Biochemist: The target is a universal stress protein from Bacteroidota: MKKVLIALDFDPSAQKIAETGFSFAQRMKAEVTLFHVLANPQHYKLTEHVTIMGFAGRLNTNEELSEKALEPQKISQLFLDKSKHYLGDNHIQTLIGDGDCSEAILKAANKIGAEVIVMGSHSRKWFENTTMGSVTEKVLQNTTIPVLIVPTKKQSKS

The starting binder is a nanobody, numbered sequentially along its chain: QVQLQESGGGLVQAGGSLRLSCAASGRTISDYNVGWFRQAPGKEREFVATVITLLDITVYADFVKGRFTLSRDNAKNMVYLQMNSLKPEDTAVYYCGAIPRGIFSEDAEYVAYWGQGTQVTVSS

Predicted structure:
Amino acid sequence: MKKVLIALDFDPSAQKIAETGFSFAQRMKAEVTLFHVLANPQHYKLTEHVTIMGFAGRLNTNEELSEKALEPQKISQLFLDKSKHYLGDNHIQTLIGDGDCSEAILKAANKIGAEVIVMGSHSRKWFENTTMGSVTEKVLQNTTIPVLIVPTKKQSKS
Amino acid sequence: QVQLQESGGGLVQAGGSLRLSCAASGRTISDYNVGWFRQAPGKEREFVATVITLLDITVYADFVKGRFTLSRDNAKNMVYLQMNSLKPEDTAVYYCGAIPRGIFSEDAEYVAYWGQGTQVTVSS
């Protein structure tokens, strides 16, 4: 069975990345693993103002998440579980990593035997001195696994 | 840097077939994911198909799956798009595009090198 790793950040770009990566994986008849690398706890405080997969503030309206929204591992798993249910495939796997983002992504991809890594990028014209995000650049420098880049525009901060 | 030249476009009746060719020079196509995009008048350039060179597989946009077949000939440095069962809505300028291998994207903004395009017109 072919396998695809979809690396998601806990921010508004996740929906486009997950939808694009999942659609691609279905065309390849591949298993999907949704993967998130734990971020600074402060990041999850800020996400209560951000729409993710049509869940504008919804993670924060769940009673279990009120004050617990500051527990990165719990909110990350809930984020991945909701993403899985939104995509509508019971075979989707979820996985959380930690540490350096690019290293965690590569280790996860190798562990599951992924044939494609799906990542987002805000970079335009990367061949004309416009750069991708540093995590994406480091993954590309250190892998032989093909990377599907999903272009995302920066969201407004509010 | 790679240079790309499309050919094989033309006028065809609905239900007909065309074969587009993309001749590459300057670099070998094995260093790239080479694919096809199209642009209808007043529309944005949209993904049609690409090879993923590192996996030796092809990926198609949902609207063209089953009707088009992408193939390549590394020895001749050529990429082809066989288009069958053509519909009037397939009318567009078709562009060959190359992305360095190791990356692929369905977004035209990530294409590093473009051909000049070839017109495909499908009459009803």
């Amino acid at each position: 069975m072919k396998k695809v790793l979809i690396a998601l950040d806990f921010d508004p770009s996740a929906q486009k990345i997950a939808e694009t990566g999942f659609s691609f994986a279905q065309r390849m008849k591949a298993e999907v693993t949704l993967f998130h690398v734990l971020a600074n706890p402060q990041h999850y405080k800020l996400t209560e103002h951000v729409t993710i997969m049509g869940f504008a503030g919804r993670l924060n309206t769940n009673e279990e998440l009120s004050e617990k929204a500051l527990e990165p591992q719990k909110i990350s798993q809930l984020f991945l579980d909701k993403s899985k249910h939104y995509l509508g495939d019971n075979h989707i796997q979820t996985l959380i990593g930690d540490g350096d983002c690019s290293e965690a992504i590569l280790k996860a991809a190798n562990k599951i035997g992924a044939e494609v890594i799906v990542m987002g990028s805000h970079s335009r014209k990367w061949f004309e001195n416009t750069t991708m995000g540093s995590v994406t650049e480091k993954v590309l420098q250190n892998t032989t696994i093909p990377v599907l880049i999903v272009p995302t525009k920066k969201q407004s901060k509010s | 840097q790679v240079q790309l030249q499309e050919s094989g476009g033309g006028l065809v009746q609905a239900g007909g077939s065309l074969r587009l060719s993309c001749a590459a020079s300057g670099r070998t196509i094995s260093d790239y994911n080479v694919g096809w995009f199209r642009q209808a008048p007043g529309k944005e350039r949209e993904f049609v198909a690409t090879v993923i060179t590192l996996l030796d597989i092809t990926v198609y946009a949902d609207f063209v799956k089953g009707r088009f077949t992408l193939s390549r000939d590394n020895a001749k440095n050529m990429v082809y798009l066989q288009m069958n069962s053509l519909k009037p809505e397939d009318t567009a300028v078709y562009y060959c595009g190359a992305i360095p291998r190791g990356i692929f994207s369905e977004d035209a903004e990530y294409v590093a090198y473009w051909g000049q395009g070839t017109q495909v017109t499908v009459s009803s």

Where do they meet?

Structural biologist: The target offers helix residues Phe24, Arg27, Met28 and Leu140, strand residues Val116 and Val147 to Ile149, and loops including Thr143 to Pro146. The binder's CDR3 hydrogen-bonds along the strand, while CDR2 lies against Phe24, Met28 and Pro146. All structures and binding effects here are predictions from computer models, not measurements.

Biochemist: In the binder's CDR3, Gly102 pairs backbones with target Val147. Does Gly102Arg outperform the parent sequence?

Structural biologist: Yes, it is predicted to bind better, and becomes the parent sequence. Arginine keeps the pairing and adds a hydrogen bond to the backbone of target Thr143, which probably explains the gain.

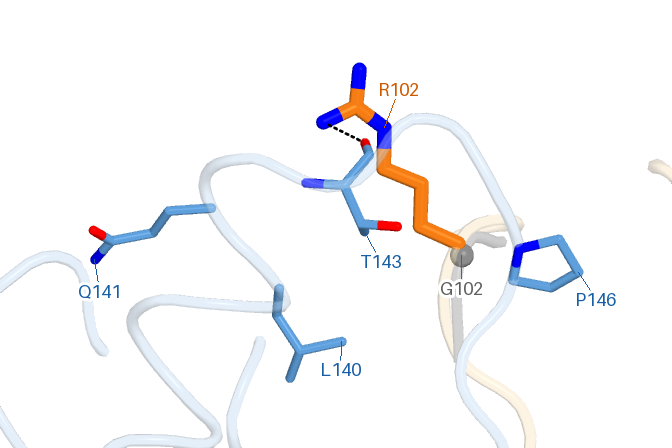
Gly102Arg near target Thr143 and Pro146, with the old side chain gray, the new orange and target residues blue. In every panel, a dashed line is a polar contact in that particular model; some don't hold up in repeat predictions, and the text doesn't count them.

Biochemist: Binder Tyr110 hydrogen-bonds to target Ser121 and rests against Ser123, Trp126, Ile149 and Pro151. Is Tyr110Arg worse?

Structural biologist: Yes, far worse in the prediction, with no reliable pose. A flexible, charged chain probably cannot replace the ring on that largely nonpolar surface.

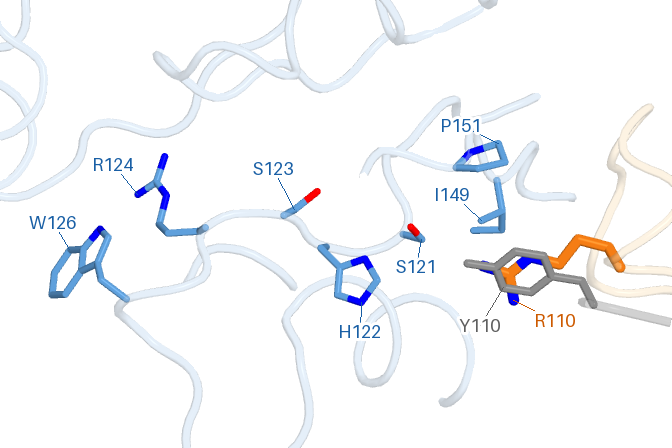
Tyr110Arg near target Ser121, Trp126, Ile149 and Pro151.

Biochemist: Binder Phe104 touches target Phe24, Val116 and Pro146 to Leu148, and pairs backbones with Val147 and Ile149. Is Phe104Arg a gain-of-binding mutant?

Structural biologist: No, it loses much of its predicted binding, and its placement is uncertain. Burying a charge in this hydrophobic pocket is probably costly.

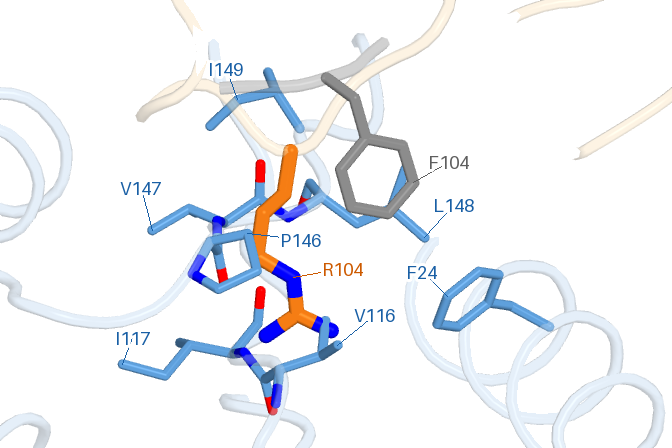
Phe104Arg laid onto the parent's pose, near target Phe24, Val116 and Leu148.

Biochemist: In CDR2, binder Ile57 contacts target Met28. Does Ile57Pro weaken the interaction?

Structural biologist: Yes, the modelled interaction weakens greatly, and no convincing complex emerges. Proline restricts the backbone and may distort CDR2.

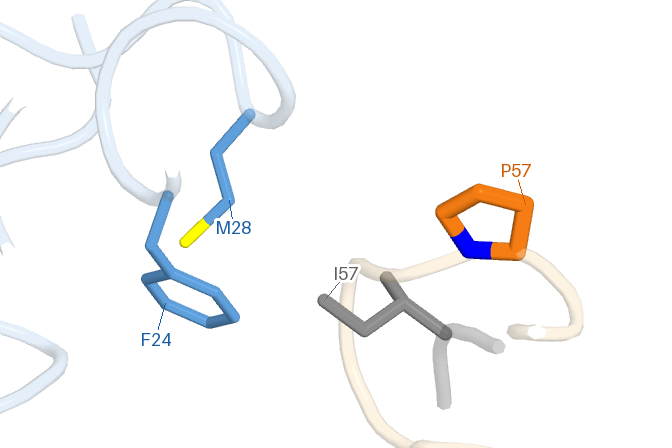
Ile57Pro near target Phe24 and Met28.

Biochemist: Binder Val111, in CDR3, has no consistent target contact. Val111Gln: keep or toss?

Structural biologist: Toss; predicted binding drops sharply and the pose becomes doubtful. The contacts don't explain it, though valine may support the loop's shape.

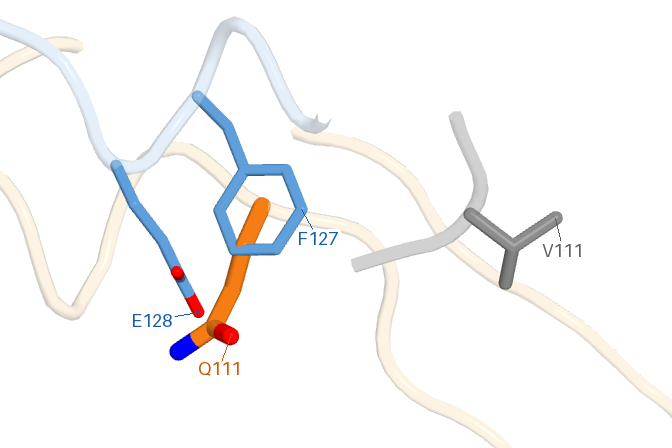
Val111Gln laid onto the parent's pose, near target Phe127 and Glu128.

Biochemist: Binder Arg102 bonds to the backbones of target Thr143 and Val147. Tell me plainly whether Arg102Tyr helps or harms.

Structural biologist: It harms predicted binding severely, leaving no dependable pose. A rigid ring may not fit where slender arginine or tiny glycine does.

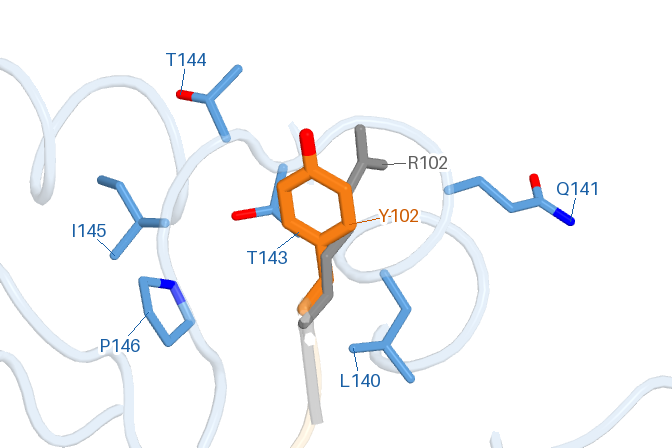
Arg102Tyr near target Leu140, Thr143 and Pro146.

Biochemist: Back to binder Phe104, among target Phe24, Val116 and Pro146 to Leu148. Does Phe104Trp outperform the parent sequence?

Structural biologist: No, it is predicted to fall far short, and cannot be placed with confidence. The double ring is probably too bulky.

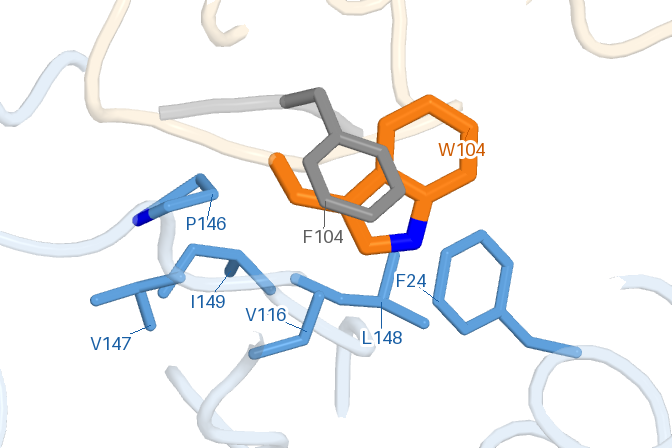
Phe104Trp laid onto the parent's pose, near target Phe24, Val116 and Leu148.

Biochemist: Binder Ile57 still sits against target Met28. Is Ile57Phe worse at binding?

Structural biologist: No, it's predicted to be better, and joins Gly102Arg in the parent sequence. The partner remains Met28, but an aromatic face may cover methionine more fully.

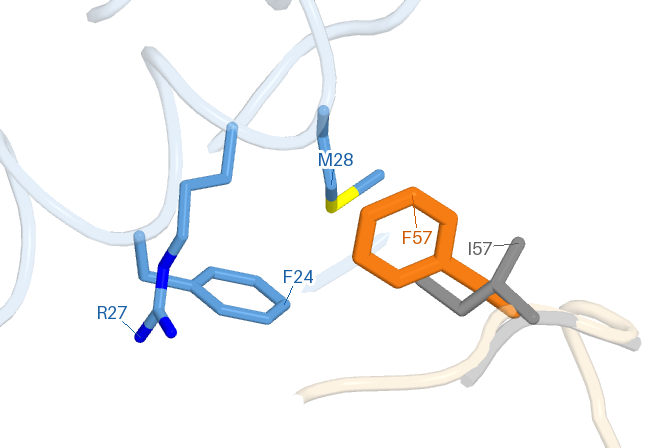
Ile57Phe near target Phe24, Arg27 and Met28.

Biochemist: Binder Leu54, in CDR2, leans on target Pro146. Should Leu54Pro count as a gain?

Structural biologist: No, the computed loss is large, with no trustworthy pose. Proline probably gives up leucine's reach and strains the loop.

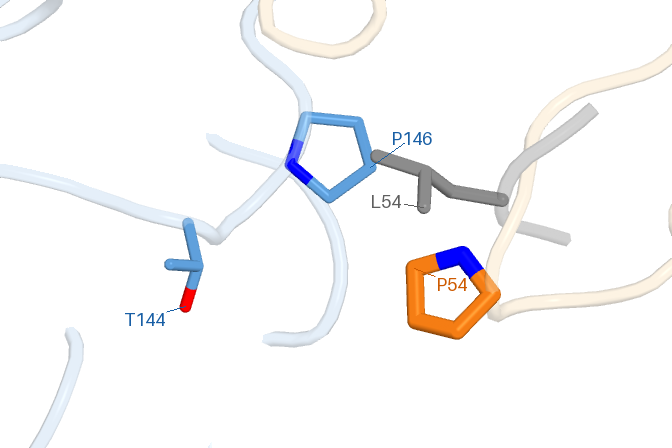
Leu54Pro near target Thr144 and Pro146.

Biochemist: Binder Ile103 contacts target Leu140. Does Ile103Val weaken the interaction?

Structural biologist: No, predicted binding is essentially unaffected, and isoleucine stays. Valine still reaches Leu140, so the missing carbon seems dispensable. Binder Phe104 picks up contacts with target Val116, Pro146 and Val147, without evident benefit.

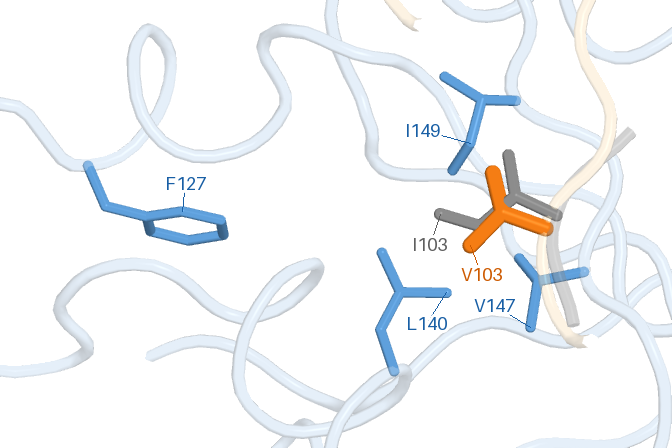
Ile103Val near target Leu140, Val147 and Ile149.

Biochemist: In the present parent sequence, binder Phe104 touches target Phe24 and Leu148 and pairs backbones with Val147 and Ile149. Phe104Ile: keep or toss?

Structural biologist: Keep; predicted binding improves greatly, giving a new parent sequence. Isoleucine preserves the pairing and nestles against Val116 and Pro146 to Leu148, leaving Phe24. The pose shifts, and binder Leu55 gains target Phe24 and Val116. Meanwhile binder Ile52 loses target Pro146, and hydrogen bonds from binder Tyr60 to target Arg27 and binder Ser105 to target Ile149 disappear. I infer that a compact side chain, branched at its beta carbon, suits the strand and makes room for CDR2.

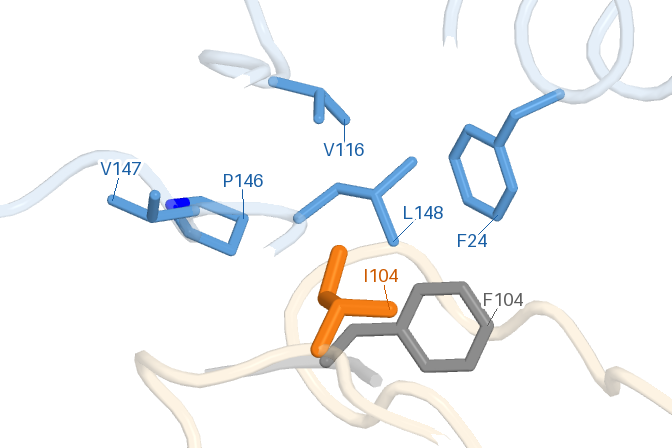
Phe104Ile near target Phe24, Val116, Pro146 and Leu148.

Biochemist: Binder Ile103 still rests on target Leu140. Plainly, does Ile103Thr help or harm?

Structural biologist: It harms predicted binding. Threonine only grazes target Leu140, Val147 and Ile149, and binder Ile104 loses target Val116. Since similarly sized valine was tolerated earlier, the polar hydroxyl is the likely problem.

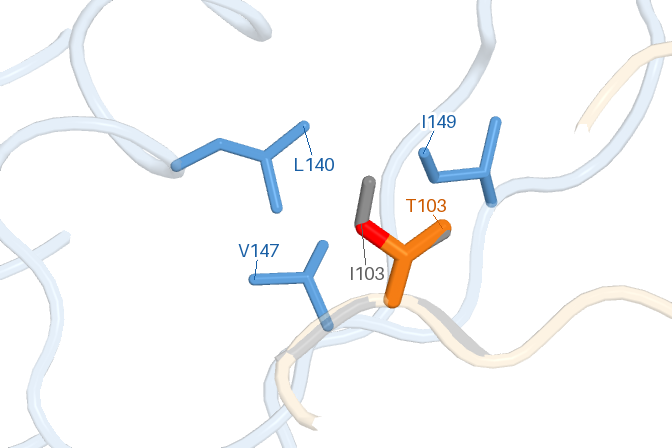
Ile103Thr near target Leu140, Val147 and Ile149.

Biochemist: Binder Ile104 fits against target Val116 and Pro146 to Leu148, pairing backbones with Val147 and Ile149. Does Ile104Pro outperform it?

Structural biologist: No, it underperforms badly in the prediction, without a credible pose. Proline has no amide hydrogen to donate, which probably breaks the pairing.

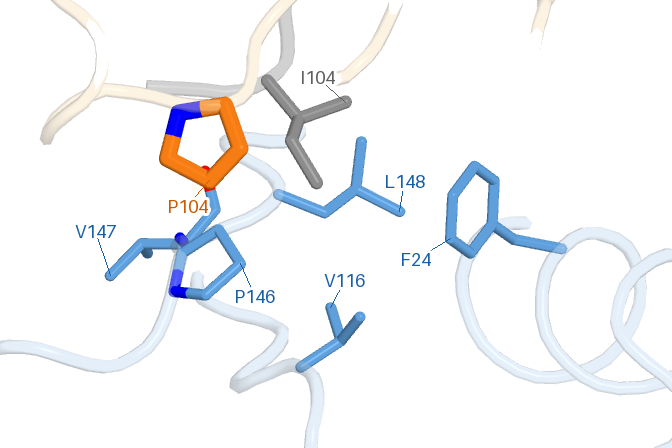
Ile104Pro laid onto the parent's pose, near target Val116, Val147 and Leu148.

Biochemist: Starting from those same isoleucine contacts, is Ile104Trp worse?

Structural biologist: Yes, predicted binding is much worse. The backbone bonds survive, but the pose moves and tryptophan packs only against target Leu148. Binder Arg102 also stops packing against target Thr143. Again, bulk seems responsible.

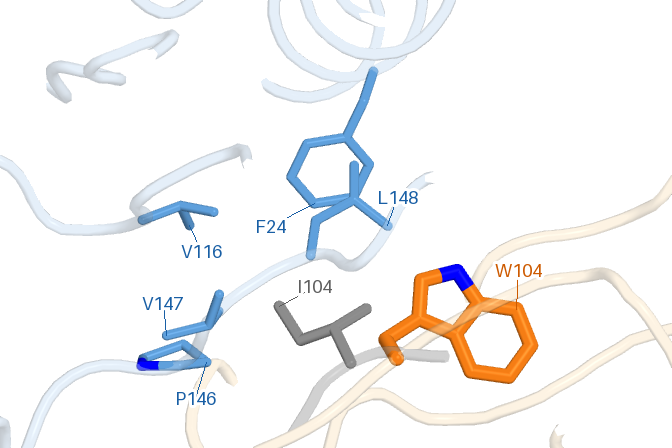
Ile104Trp near target Phe24, Val116 and Leu148.

Biochemist: And Ile104Leu, in that pocket by target Val116 and Leu148: is it a gain?

Structural biologist: No, it is predicted to lose heavily. Leucine keeps all of isoleucine's partners, yet binder Leu55 loses target Phe24 and Val116, and binder Phe57 loses Phe24. Branching one carbon farther out may keep CDR2 from settling in.

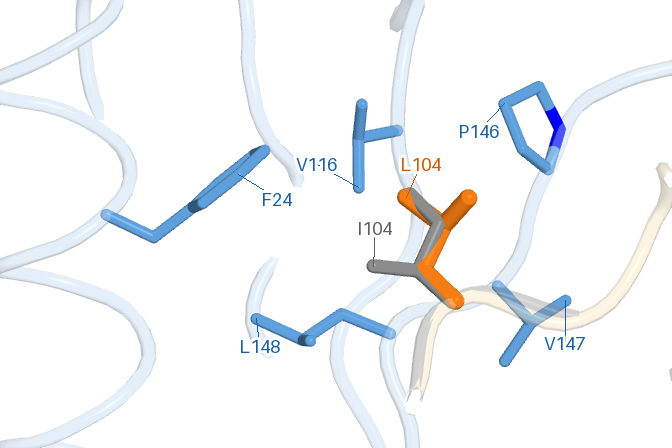
Ile104Leu near target Phe24, Val116 and Leu148.

Biochemist: Binder Asp31, in CDR1, makes no lasting target contact. Does Asp31Asn weaken the interaction?

Structural biologist: No, the computed interaction is about the same, so aspartate stays. Asparagine makes no lasting contact either, so this charge probably matters little.

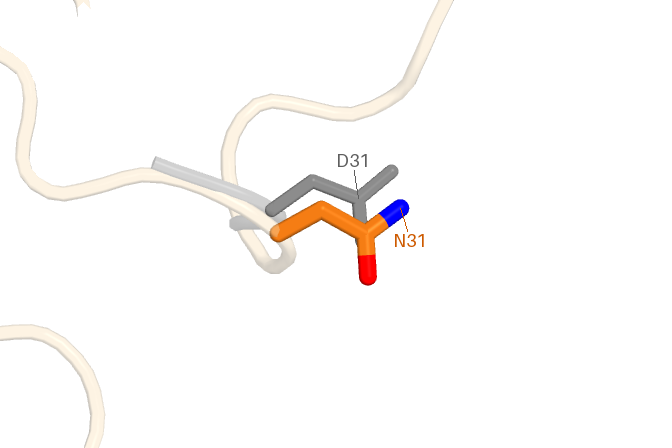
Asp31Asn, with no target residue close enough to draw.

Biochemist: Which design comes out best?

Structural biologist: The one carrying the mutations Gly102Arg, Ile57Phe and Phe104Ile, with a confidently modelled interface and far better predicted binding than the start: QVQLQESGGGLVQAGGSLRLSCAASGRTISDYNVGWFRQAPGKEREFVATVITLLDFTVYADFVKGRFTLSRDNAKNMVYLQMNSLKPEDTAVYYCGAIPRRIISEDAEYVAYWGQGTQVTVSS

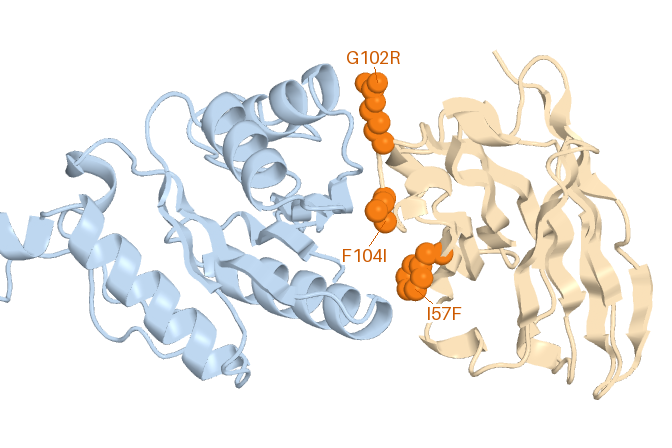
The final complex, target pale blue and binder pale orange, with changed side chains as orange spheres.

Biochemist: So what does this target want from a binder?

Structural biologist: The predictions favor a CDR3 that pairs backbones with target Val147 and Ile149, flanked by closely fitted hydrophobic side chains. On the binder, they favor arginine at 102 to reach target Thr143, isoleucine or valine at 103 against target Leu140, specifically isoleucine at 104, and tyrosine at 110 over target Ile149. In CDR2, binder Ile52, Leu54, Leu55 and Phe57 together cover target Phe24, Met28 and Pro146, with the ring at 57 ending up against Phe24 and Arg27.

They disfavor proline at binder positions 54, 57 and 104, arginine at 104 or 110, tyrosine at 102, threonine at 103 and glutamine at 111. At 104, being hydrophobic is not enough: aromatic rings and even leucine fall well behind isoleucine in predicted binding.